The target is a rubrerythrin diiron-binding domain-containing protein from Thermotogota. The site on it is a mostly helical surface where charged side chains lie among hydrophobic ones, and the binder is an antibody Fv with a heavy chain (HC) and a light chain (LC).

Target sequence: MIGPRDLLNIALRIESTGYSYYKNLTEKTEGETKALFERLAEQERDHSRKFKEILEKYEQDLNPSDEVLGYLEALAEISIFPKLEETPPDDLREAVRRAIEVEKDSIVFYSEILSYVPEKEPVQTIIDEEKKHLRDLLRLEV

Starting design: VH: QITLKESGPTLVKPTQTLTLTCTVSGFSLTSYKVNWIRQPPGKALEWLGVISRDGSTYYNAAFMSRLTITKDNSKNQVVLTMNNMDPVDTATYYCARNQRFIPVNLFDYWGQGTLVTVSS VL: DIQMTQSPSSLSASVGDRVTITCKASQDILINLAWYQQKPGKAPKLLIYDASFRFTGVPDRFSGSGYGTDFTFTISSLQPEDIATYFCQQHFSYSATFGQGTKLEIK

Folding the sequences together gives this model.
Amino acid sequence: MIGPRDLLNIALRIESTGYSYYKNLTEKTEGETKALFERLAEQERDHSRKFKEILEKYEQDLNPSDEVLGYLEALAEISIFPKLEETPPDDLREAVRRAIEVEKDSIVFYSEILSYVPEKEPVQTIIDEEKKHLRDLLRLEV
Amino acid sequence: QITLKESGPTLVKPTQTLTLTCTVSGFSLTSYKVNWIRQPPGKALEWLGVISRDGSTYYNAAFMSRLTITKDNSKNQVVLTMNNMDPVDTATYYCARNQRFIPVNLFDYWGQGTLVTVSS
Amino acid sequence: DIQMTQSPSSLSASVGDRVTITCKASQDILINLAWYQQKPGKAPKLLIYDASFRFTGVPDRFSGSGYGTDFTFTISSLQPEDIATYFCQQHFSYSATFGQGTKLEIK
Repeated sequence: MIGPRDLLNIALRIESTGYSYYKNLTEKTEGETKALFERLAEQERDHSRKFKEILEKYEQDLNPSDEVLGYLEALAEISIFPKLEETPPDDLREAVRRAIEVEKDSIVFYSEILSYVPEKEPVQTIIDEEKKHLRDLLRLEV
Repeated sequence: QITLKESGPTLVKPTQTLTLTCTVSGFSLTSYKVNWIRQPPGKALEWLGVISRDGSTYYNAAFMSRLTITKDNSKNQVVLTMNNMDPVDTATYYCARNQRFIPVNLFDYWGQGTLVTVSS
Repeated sequence: DIQMTQSPSSLSASVGDRVTITCKASQDILINLAWYQQKPGKAPKLLIYDASFRFTGVPDRFSGSGYGTDFTFTISSLQPEDIATYFCQQHFSYSATFGQGTKLEIK
């Protein structure tokens, strides 16, 4: 059963796995595409650090309803984790397509938890950066 | 109650093929990944490979030429096949369930293990 | 592969003592570090994952911390049933790797 602490833990996992995913893509790419993936990886690392800090500072202060927890658990189980559990595809076009779907799911998930964190600005900044990730990936010609 | 149990031969001769079966209970193989890990006597654990919910596999590069993992979801069985056994492959072999909310391999429940000895 | 190095290799302590074990990764693994307890003749049990999160049913005396390459596992007040080998495992790479273990004995 997922609890309030698990919401931030899910965010940590999304960002940690995102870092590993984009690092893998940098090893397979060159030029501007490689530079993009390097920036995305570093931002995922920074987001992971930020979520860890929020969890350490505020885990006792989170109080979403059972209905919200059930919804967020379902979102993670159905949408987010199946995409994150798979090894990145060898085909770059397919790997980018999956990254786009994960970025969309991350934005939805972080937007839902925004209401329950005491300091909203760090989470809002992460959401805005994930939206930029999405736009950059959609413009990428692979 | 979540359980995993390894079964198969405990003695194998060099060059033979090892086949071990992991029988699981309390969870579905369509919902969780299952791993094989071994521990040579007095040494660190070594991860061998994983079979995912959809049946795709990922193996440790050091073993992938000799290793096959398969499963039967309806029988709750995961099978390890390891070719060309050598005395250095003597170890306790474990199957372990992957933690659901950790995307990469983290092992929340383990079988009791089975010692496989490879000798003439 | 990502190398995991534990320190110390063995440790002797009295009941009630605070015990600290360290694990160093050969590269940045962010929070992706787990700790296991393995009693003699038994399978490992997961204690800590994501560097600091206790697995279900794990007593409060077990804790973890760290980020990046340097990680610490602590038993705040050692109990007799804590005699075991403890080891870390990185769950950053899809190819999991383990520390060599720290054997903990009670004086």

All structures here are modeled, and every effect on binding is predicted rather than measured. Binder residues carry HC or LC, unlabeled residues are the target's, and numbering runs sequentially along each chain. Each step modifies the template, the best design so far.

Step 1 makes HC R53Y/Q99E/F101M. HC Arg53 forms a salt bridge with Glu85, HC Gln99 has no stable contact, and HC Phe101 lies against Glu77 and Phe81. The variant ranks about level with the template, which stays. The bridge disappears and HC Glu99 finds no partner, while HC Met101 meets Ile2, Ile10 and Phe81. The new hydrophobic packing may offset the lost charge pair.

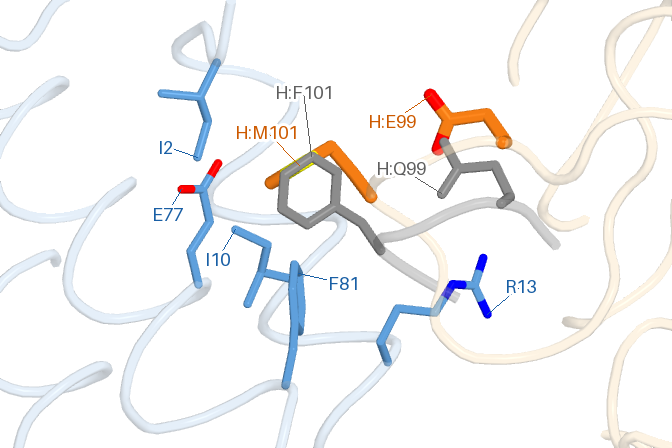
HC F101M/Q99E near Ile2, Ile10, Glu77 and Phe81, with old side chains gray, new ones orange and target residues blue. Each close-up shows one of several predicted models, with close polar atoms joined by dashes; only those that persist from model to model count as bonds in the text.

Step 2 combines HC R100P with LC N32F/Y94P. HC Arg100 pairs with Glu77, LC Asn32 grazes Ser16, and LC Tyr94 hydrogen-bonds to the Glu86 backbone while resting on Thr87 and Pro88. This design scores below the template. It yields no reliable pose, so contacts cannot explain the result, though prolines may distort the loops.

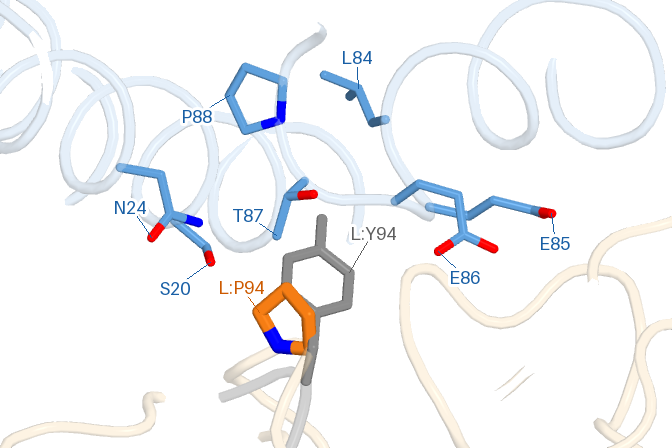
LC Y94P beside Glu86, Thr87 and Pro88.

Step 3 replaces isoleucines with HC I102V and LC I31L. HC Ile102, in CDR-H3, leans on Arg13, and LC Ile31, in CDR-L1, sits against Leu12 and Lys52. The result is a far better predicted binder and becomes the template.

HC Val102 now contacts Asn9, while LC Leu31 keeps the old partners. Elsewhere, HC Phe101 reaches Asp6, the LC Tyr94 backbone bonds to Glu86, and HC Arg53 loses its bridge to Glu85. A shorter side chain and a differently branched one may let the loops seat more comfortably, but neither edit can be credited alone.

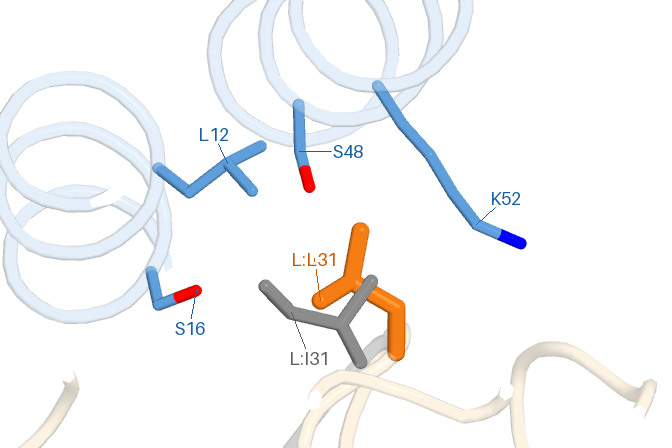
LC I31L among Leu12, Ser16, Ser48 and Lys52.

Step 4 is HC R53H/Q99E, where neither old residue holds a steady contact in this template. The pair is computed to be unfavorable. HC His53 also stays off the target, and HC Glu99 puts its negative charge near Asp6. Repulsion is a possible cost in this setting, although the edits are not tested separately.

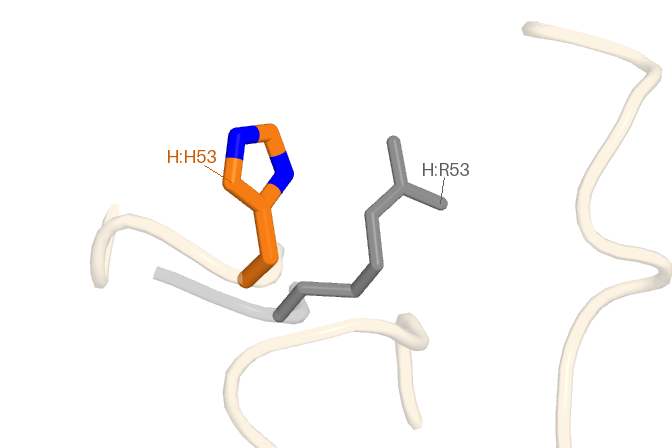
HC R53H, with no target residue close enough to draw.

Step 5 introduces asparagines through LC L31N/D50N/Y94N. LC Leu31 touches Leu12 and Lys52, LC Asp50 skims Asn9, Leu12 and Lys52, and LC Tyr94 holds Glu86 through packing and a backbone hydrogen bond. The ranking hardly moves, and the template is kept. LC Asn31 loses Leu12 while LC Asn50 gains a hydrogen bond to Asn9, perhaps an even trade. LC Asn94 preserves the Glu86 contacts, suggesting that they need no aromatic ring.

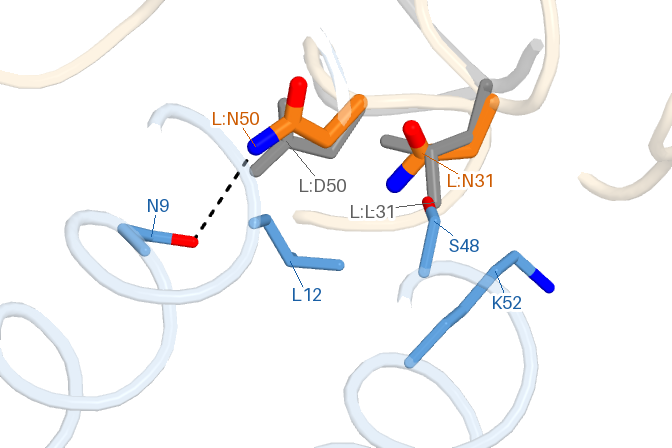
LC L31N/D50N with Asn9, Leu12, Ser48 and Lys52.

Step 6 tries HC F101R with LC L30Y. HC Phe101 rests on Ile2, Asp6 and Glu73, and LC Leu30 fits against Ser16, Tyr19 and Arg45. The variant ranks far lower, and no dependable pose emerges. A charge beside Ile2 or a bulky ring beside Tyr19 could be responsible, but there are no contacts to confirm either.

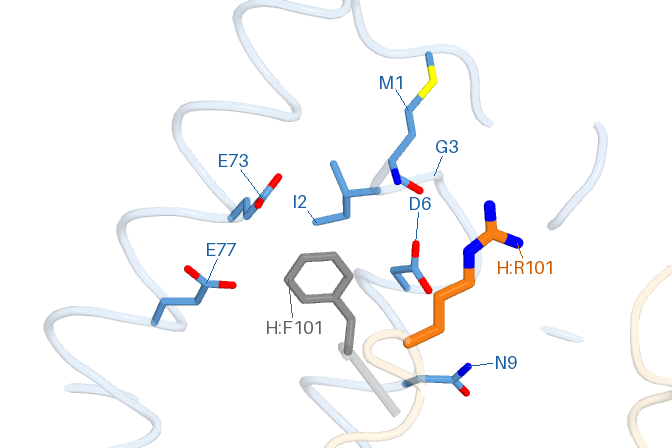
HC F101R laid onto the template's pose, near Ile2, Asp6 and Glu73.

Step 7 makes LC D28L/L30W/Y94R. LC Asp28 forms a salt bridge with Arg45, LC Leu30 contacts that arginine along with Ser16 and Tyr19, and LC Tyr94 holds Glu86. These edits are computed to be strongly unfavorable.

The pose shifts, leaving LC Leu28 without a partner, LC Trp30 on Ser20 and LC Arg94 paired with Glu85. LC Phe53 gains Leu12, but LC Leu31 and LC Ser52 let go of Lys52, and LC Asn32 loses its bond to Ser16. The new salt bridge apparently cannot repay so much disruption around CDR-L1.

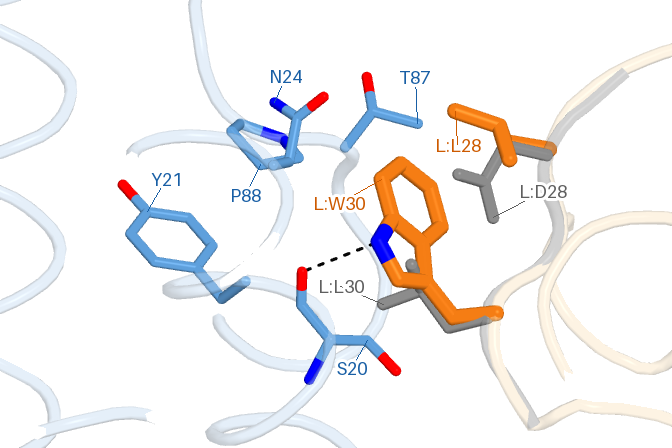
LC L30W/D28L near Ser20, Tyr21 and Asn24, with the old binder laid onto the new pose.

Step 8 edits CDR-H3 with HC F101L/P103Q. HC Phe101 covers Ile2, Asp6 and Glu73, and HC Pro103 lies against Arg13. The design is a poorer predicted binder. Both replacements keep those partners, and HC Leu101 even adds Ile10, so the contacts do not account for the drop.

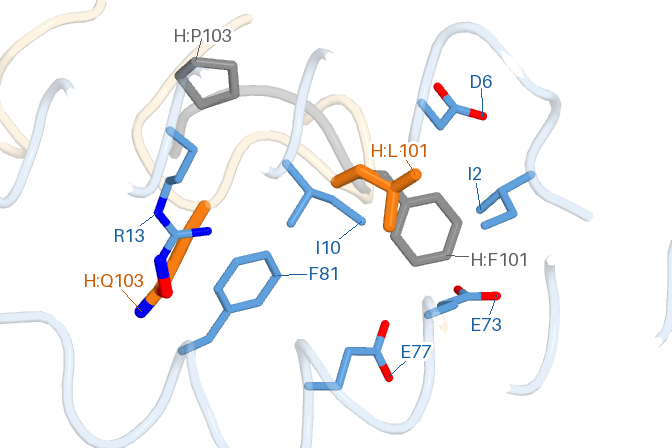
HC F101L/P103Q with Ile2, Asp6, Ile10, Arg13 and Glu73.

Step 9 joins HC R100P/V104G to LC L31I. HC Arg100 bridges to Glu73 and Glu77, HC Val104 brushes Arg13, and LC Leu31 touches Leu12 and Lys52. The variant scores far below the template. HC Pro100 only grazes Arg13, HC Gly104 has no partner, and LC Ile31 retains just Leu12. HC Phe101 also leaves Asp6, and the LC Tyr94 backbone bond to Glu86 breaks. Removing the positive charge that faces the glutamates probably contributes.

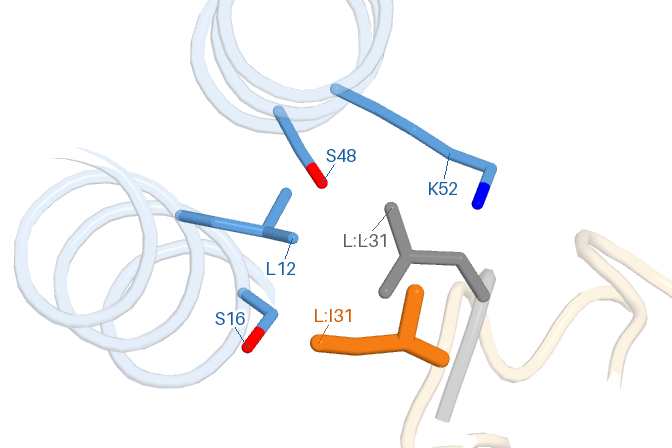
LC L31I beside Leu12, Ser16, Ser48 and Lys52.

Step 10 pairs HC V102S with LC H91N. HC Val102 sits against Asn9, and the LC His91 backbone hydrogen-bonds to Arg13. This combination ranks much lower. Both new residues make only glancing contact with Arg13, and HC Phe101 loses Asp6. The cost may come from lost valine packing, the missing hydrogen bond, or both.

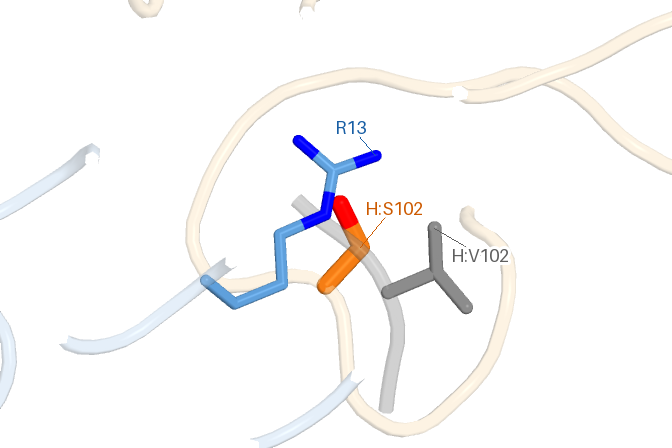
HC V102S near Arg13, with the old binder laid onto the new pose.

Step 11 enlarges side chains with HC F101Y/V102I and LC F92W. HC Phe101 contacts Ile2, Asp6 and Glu73, HC Val102 contacts Asn9, and LC Phe92 lies on Tyr19 and Ser20. The outcome is a far poorer predicted binder. Crowding is a plausible cause, but the modeled pose is too uncertain to show it.

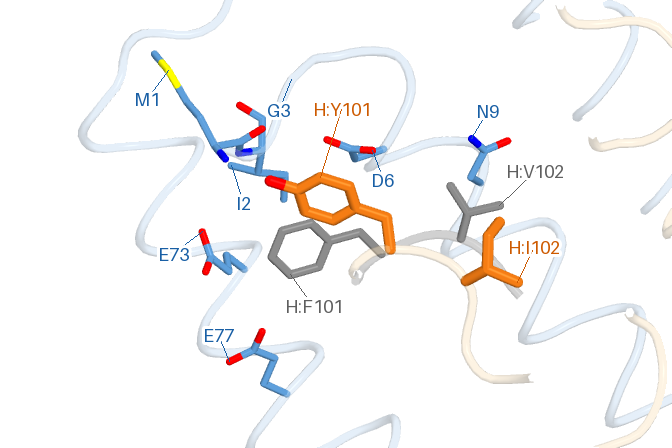
HC F101Y/V102I laid onto the template's pose, near Ile2, Asp6, Asn9 and Glu73.

Step 12 is LC N32S/S52E. LC Asn32 hydrogen-bonds to Ser16, and LC Ser52 does the same with Lys52 and Glu56. The design scores far below the template. LC Ser32 scarcely reaches Ser16, LC Glu52 trades the hydrogen bonds for a salt bridge with Lys52, and the LC Tyr94 backbone bond to Glu86 is lost. Serine may be too short at the first position, and glutamate may be a poor neighbor for Glu56 at the second.

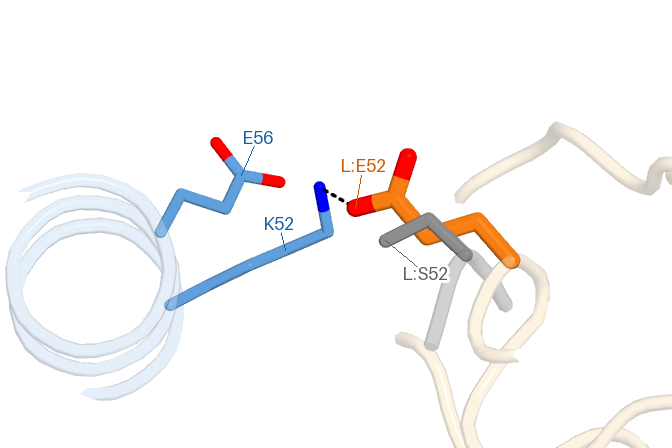
LC S52E with the target's Lys52 and Glu56.

Step 13 makes LC L31I/Y49Q/F92L. LC Leu31 touches Leu12 and Lys52, the framework residue LC Tyr49 hydrogen-bonds to Arg5, and LC Phe92 covers Tyr19 and Ser20. The set is computed to be unfavorable. LC Ile31 keeps its partners, but LC Gln49 merely skims Asn9 and Arg13, and LC Leu92 moves to Ser16. The aromatic residues likely offer reach and surface that their replacements lack.

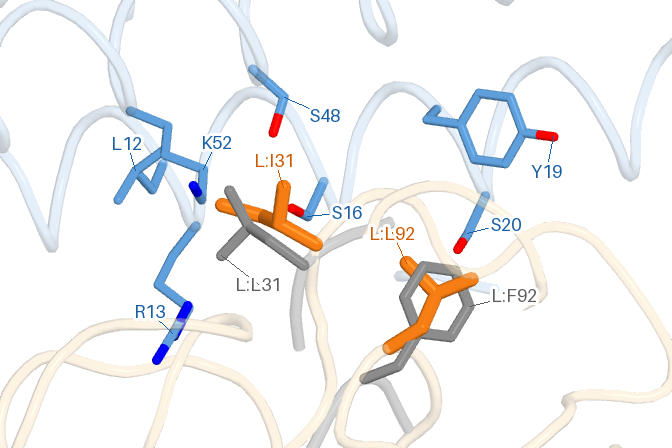
LC F92L/L31I among Leu12, Ser16, Tyr19, Ser20 and Lys52.

Step 14 combines HC D54G/P103G with LC Y94V. HC Asp54 has no stable contact, HC Pro103 leans on Arg13, and LC Tyr94 holds Glu86. The variant ranks higher and becomes the template. HC Gly54 stays clear of the target, and LC Val94 keeps the backbone bond to Glu86. HC Gly103 only brushes Arg13, which now hydrogen-bonds to the HC Arg100 backbone. Glycine may free the loop to make that bond, though its share of the gain is unknown.

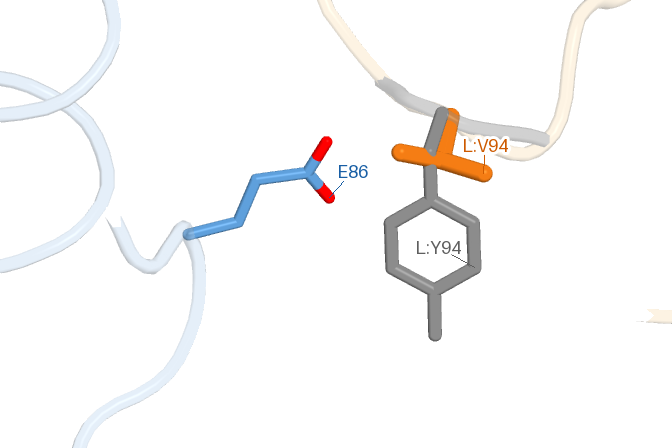
LC Y94V next to Glu86.

Step 15 tries HC R53H/Q99E/V104G. In this template HC Arg53 pairs with Glu77, HC Gln99 grazes Asp6, and HC Val104 grazes Thr17. The design scores above the template and replaces it.

The contacts do not explain why: HC His53 and HC Gly104 have no steady partners, and HC Glu99 again sits near the like-charged Asp6. Since HC R53H/Q99E ranks lower in step 4, the difference presumably lies in the added glycine or the changed template.

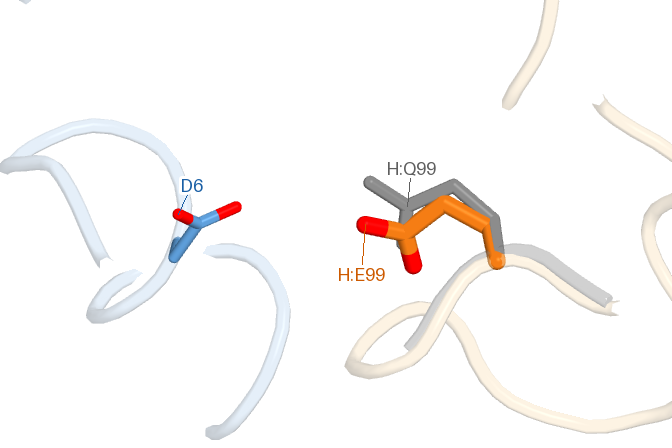
HC Q99E next to Asp6.

Step 16 makes HC R100K/F101L with LC D50N. HC Arg100 bridges to Glu73 and Glu77 and bonds to Arg13 through its backbone. HC Phe101 contacts Ile2, Asp6, Ile10, Glu73 and Phe81, while LC Asp50 skims Asn9, Leu12 and Lys52. Predicted binding is essentially unchanged, so the template stays. HC Lys100 reproduces the arginine's interactions, suggesting that positive charge is what matters there. HC Leu101 loses Glu73, perhaps balanced by new hydrogen bonds from LC Asn50 and LC Tyr49 to Asn9.

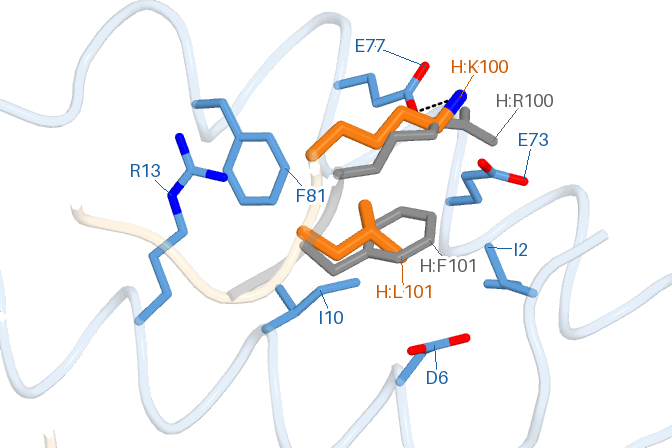
HC F101L/R100K with Ile2, Ile10, Arg13, Glu73, Glu77 and Phe81.

Step 17 joins HC V102S to LC L31I/L33V. HC Val102 rests on Asn9, LC Leu31 touches Leu12 and Lys52, and LC Leu33 has no stable contact. The variant ranks lower. The light-chain replacements leave their contacts unchanged, whereas HC Ser102 only brushes Asn9 and Arg13. As in step 10, lost valine packing is a reasonable suspect.

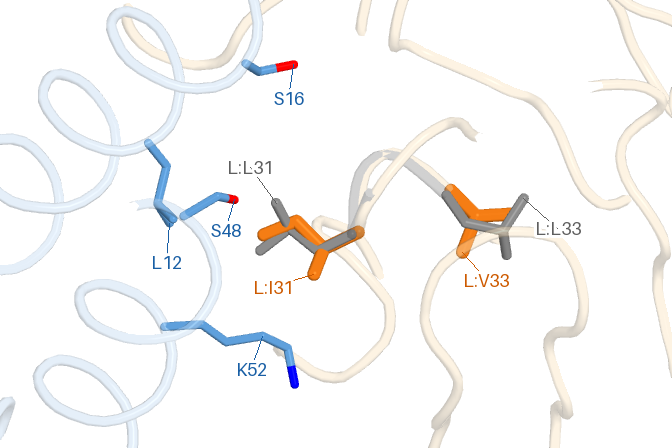
LC L31I/L33V with Leu12, Ser16, Ser48 and Lys52.

The best design overall is the template from step 15, a far better predicted binder than the start, with a confidently modeled interface. It carries HC R53H/D54G/Q99E/I102V/P103G/V104G and LC I31L/Y94V.

Final design: VH: QITLKESGPTLVKPTQTLTLTCTVSGFSLTSYKVNWIRQPPGKALEWLGVISHGGSTYYNAAFMSRLTITKDNSKNQVVLTMNNMDPVDTATYYCARNERFVGGNLFDYWGQGTLVTVSS VL: DIQMTQSPSSLSASVGDRVTITCKASQDILLNLAWYQQKPGKAPKLLIYDASFRFTGVPDRFSGSGYGTDFTFTISSLQPEDIATYFCQQHFSVSATFGQGTKLEIK

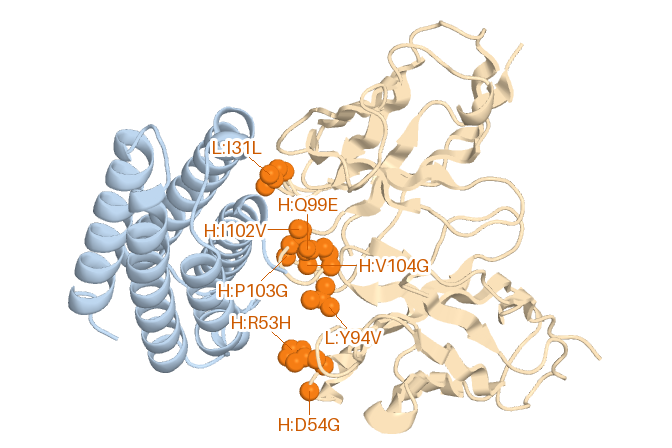
The final complex, with the target pale blue, the binder pale orange and side chains that differ from the start as orange spheres.

In CDR-H3, the predictions favor a positive side chain at HC 100 facing Glu73 and Glu77, a hydrophobic one such as phenylalanine at HC 101 against Ile2, Ile10 and Phe81, and a compact valine at HC 102 on Asn9. Glycines at HC 103 and HC 104 suit the best design, although their individual effects are untested.

On the light chain, they favor LC Asp28 opposite Arg45, leucines at LC 30 and LC 31 against Tyr19 and Leu12 respectively, and LC Phe92 over Tyr19 and Ser20. LC Asn32, LC Tyr49 and LC Ser52 supply hydrogen bonds to Ser16, Arg5 and Glu56, while the unedited LC Phe53 and LC Tyr67 add packing around Leu55 and Arg49. LC 94 holds Glu86 through its backbone and can do so as tyrosine, asparagine or valine.

The combinations to avoid, by these predictions, put proline at HC 100, serine at HC 102 or large rings at LC 30, or strip away the light chain's hydrogen bonds. Because the edits always come in groups, each preference is an inference, and the same edit can fare differently in different company.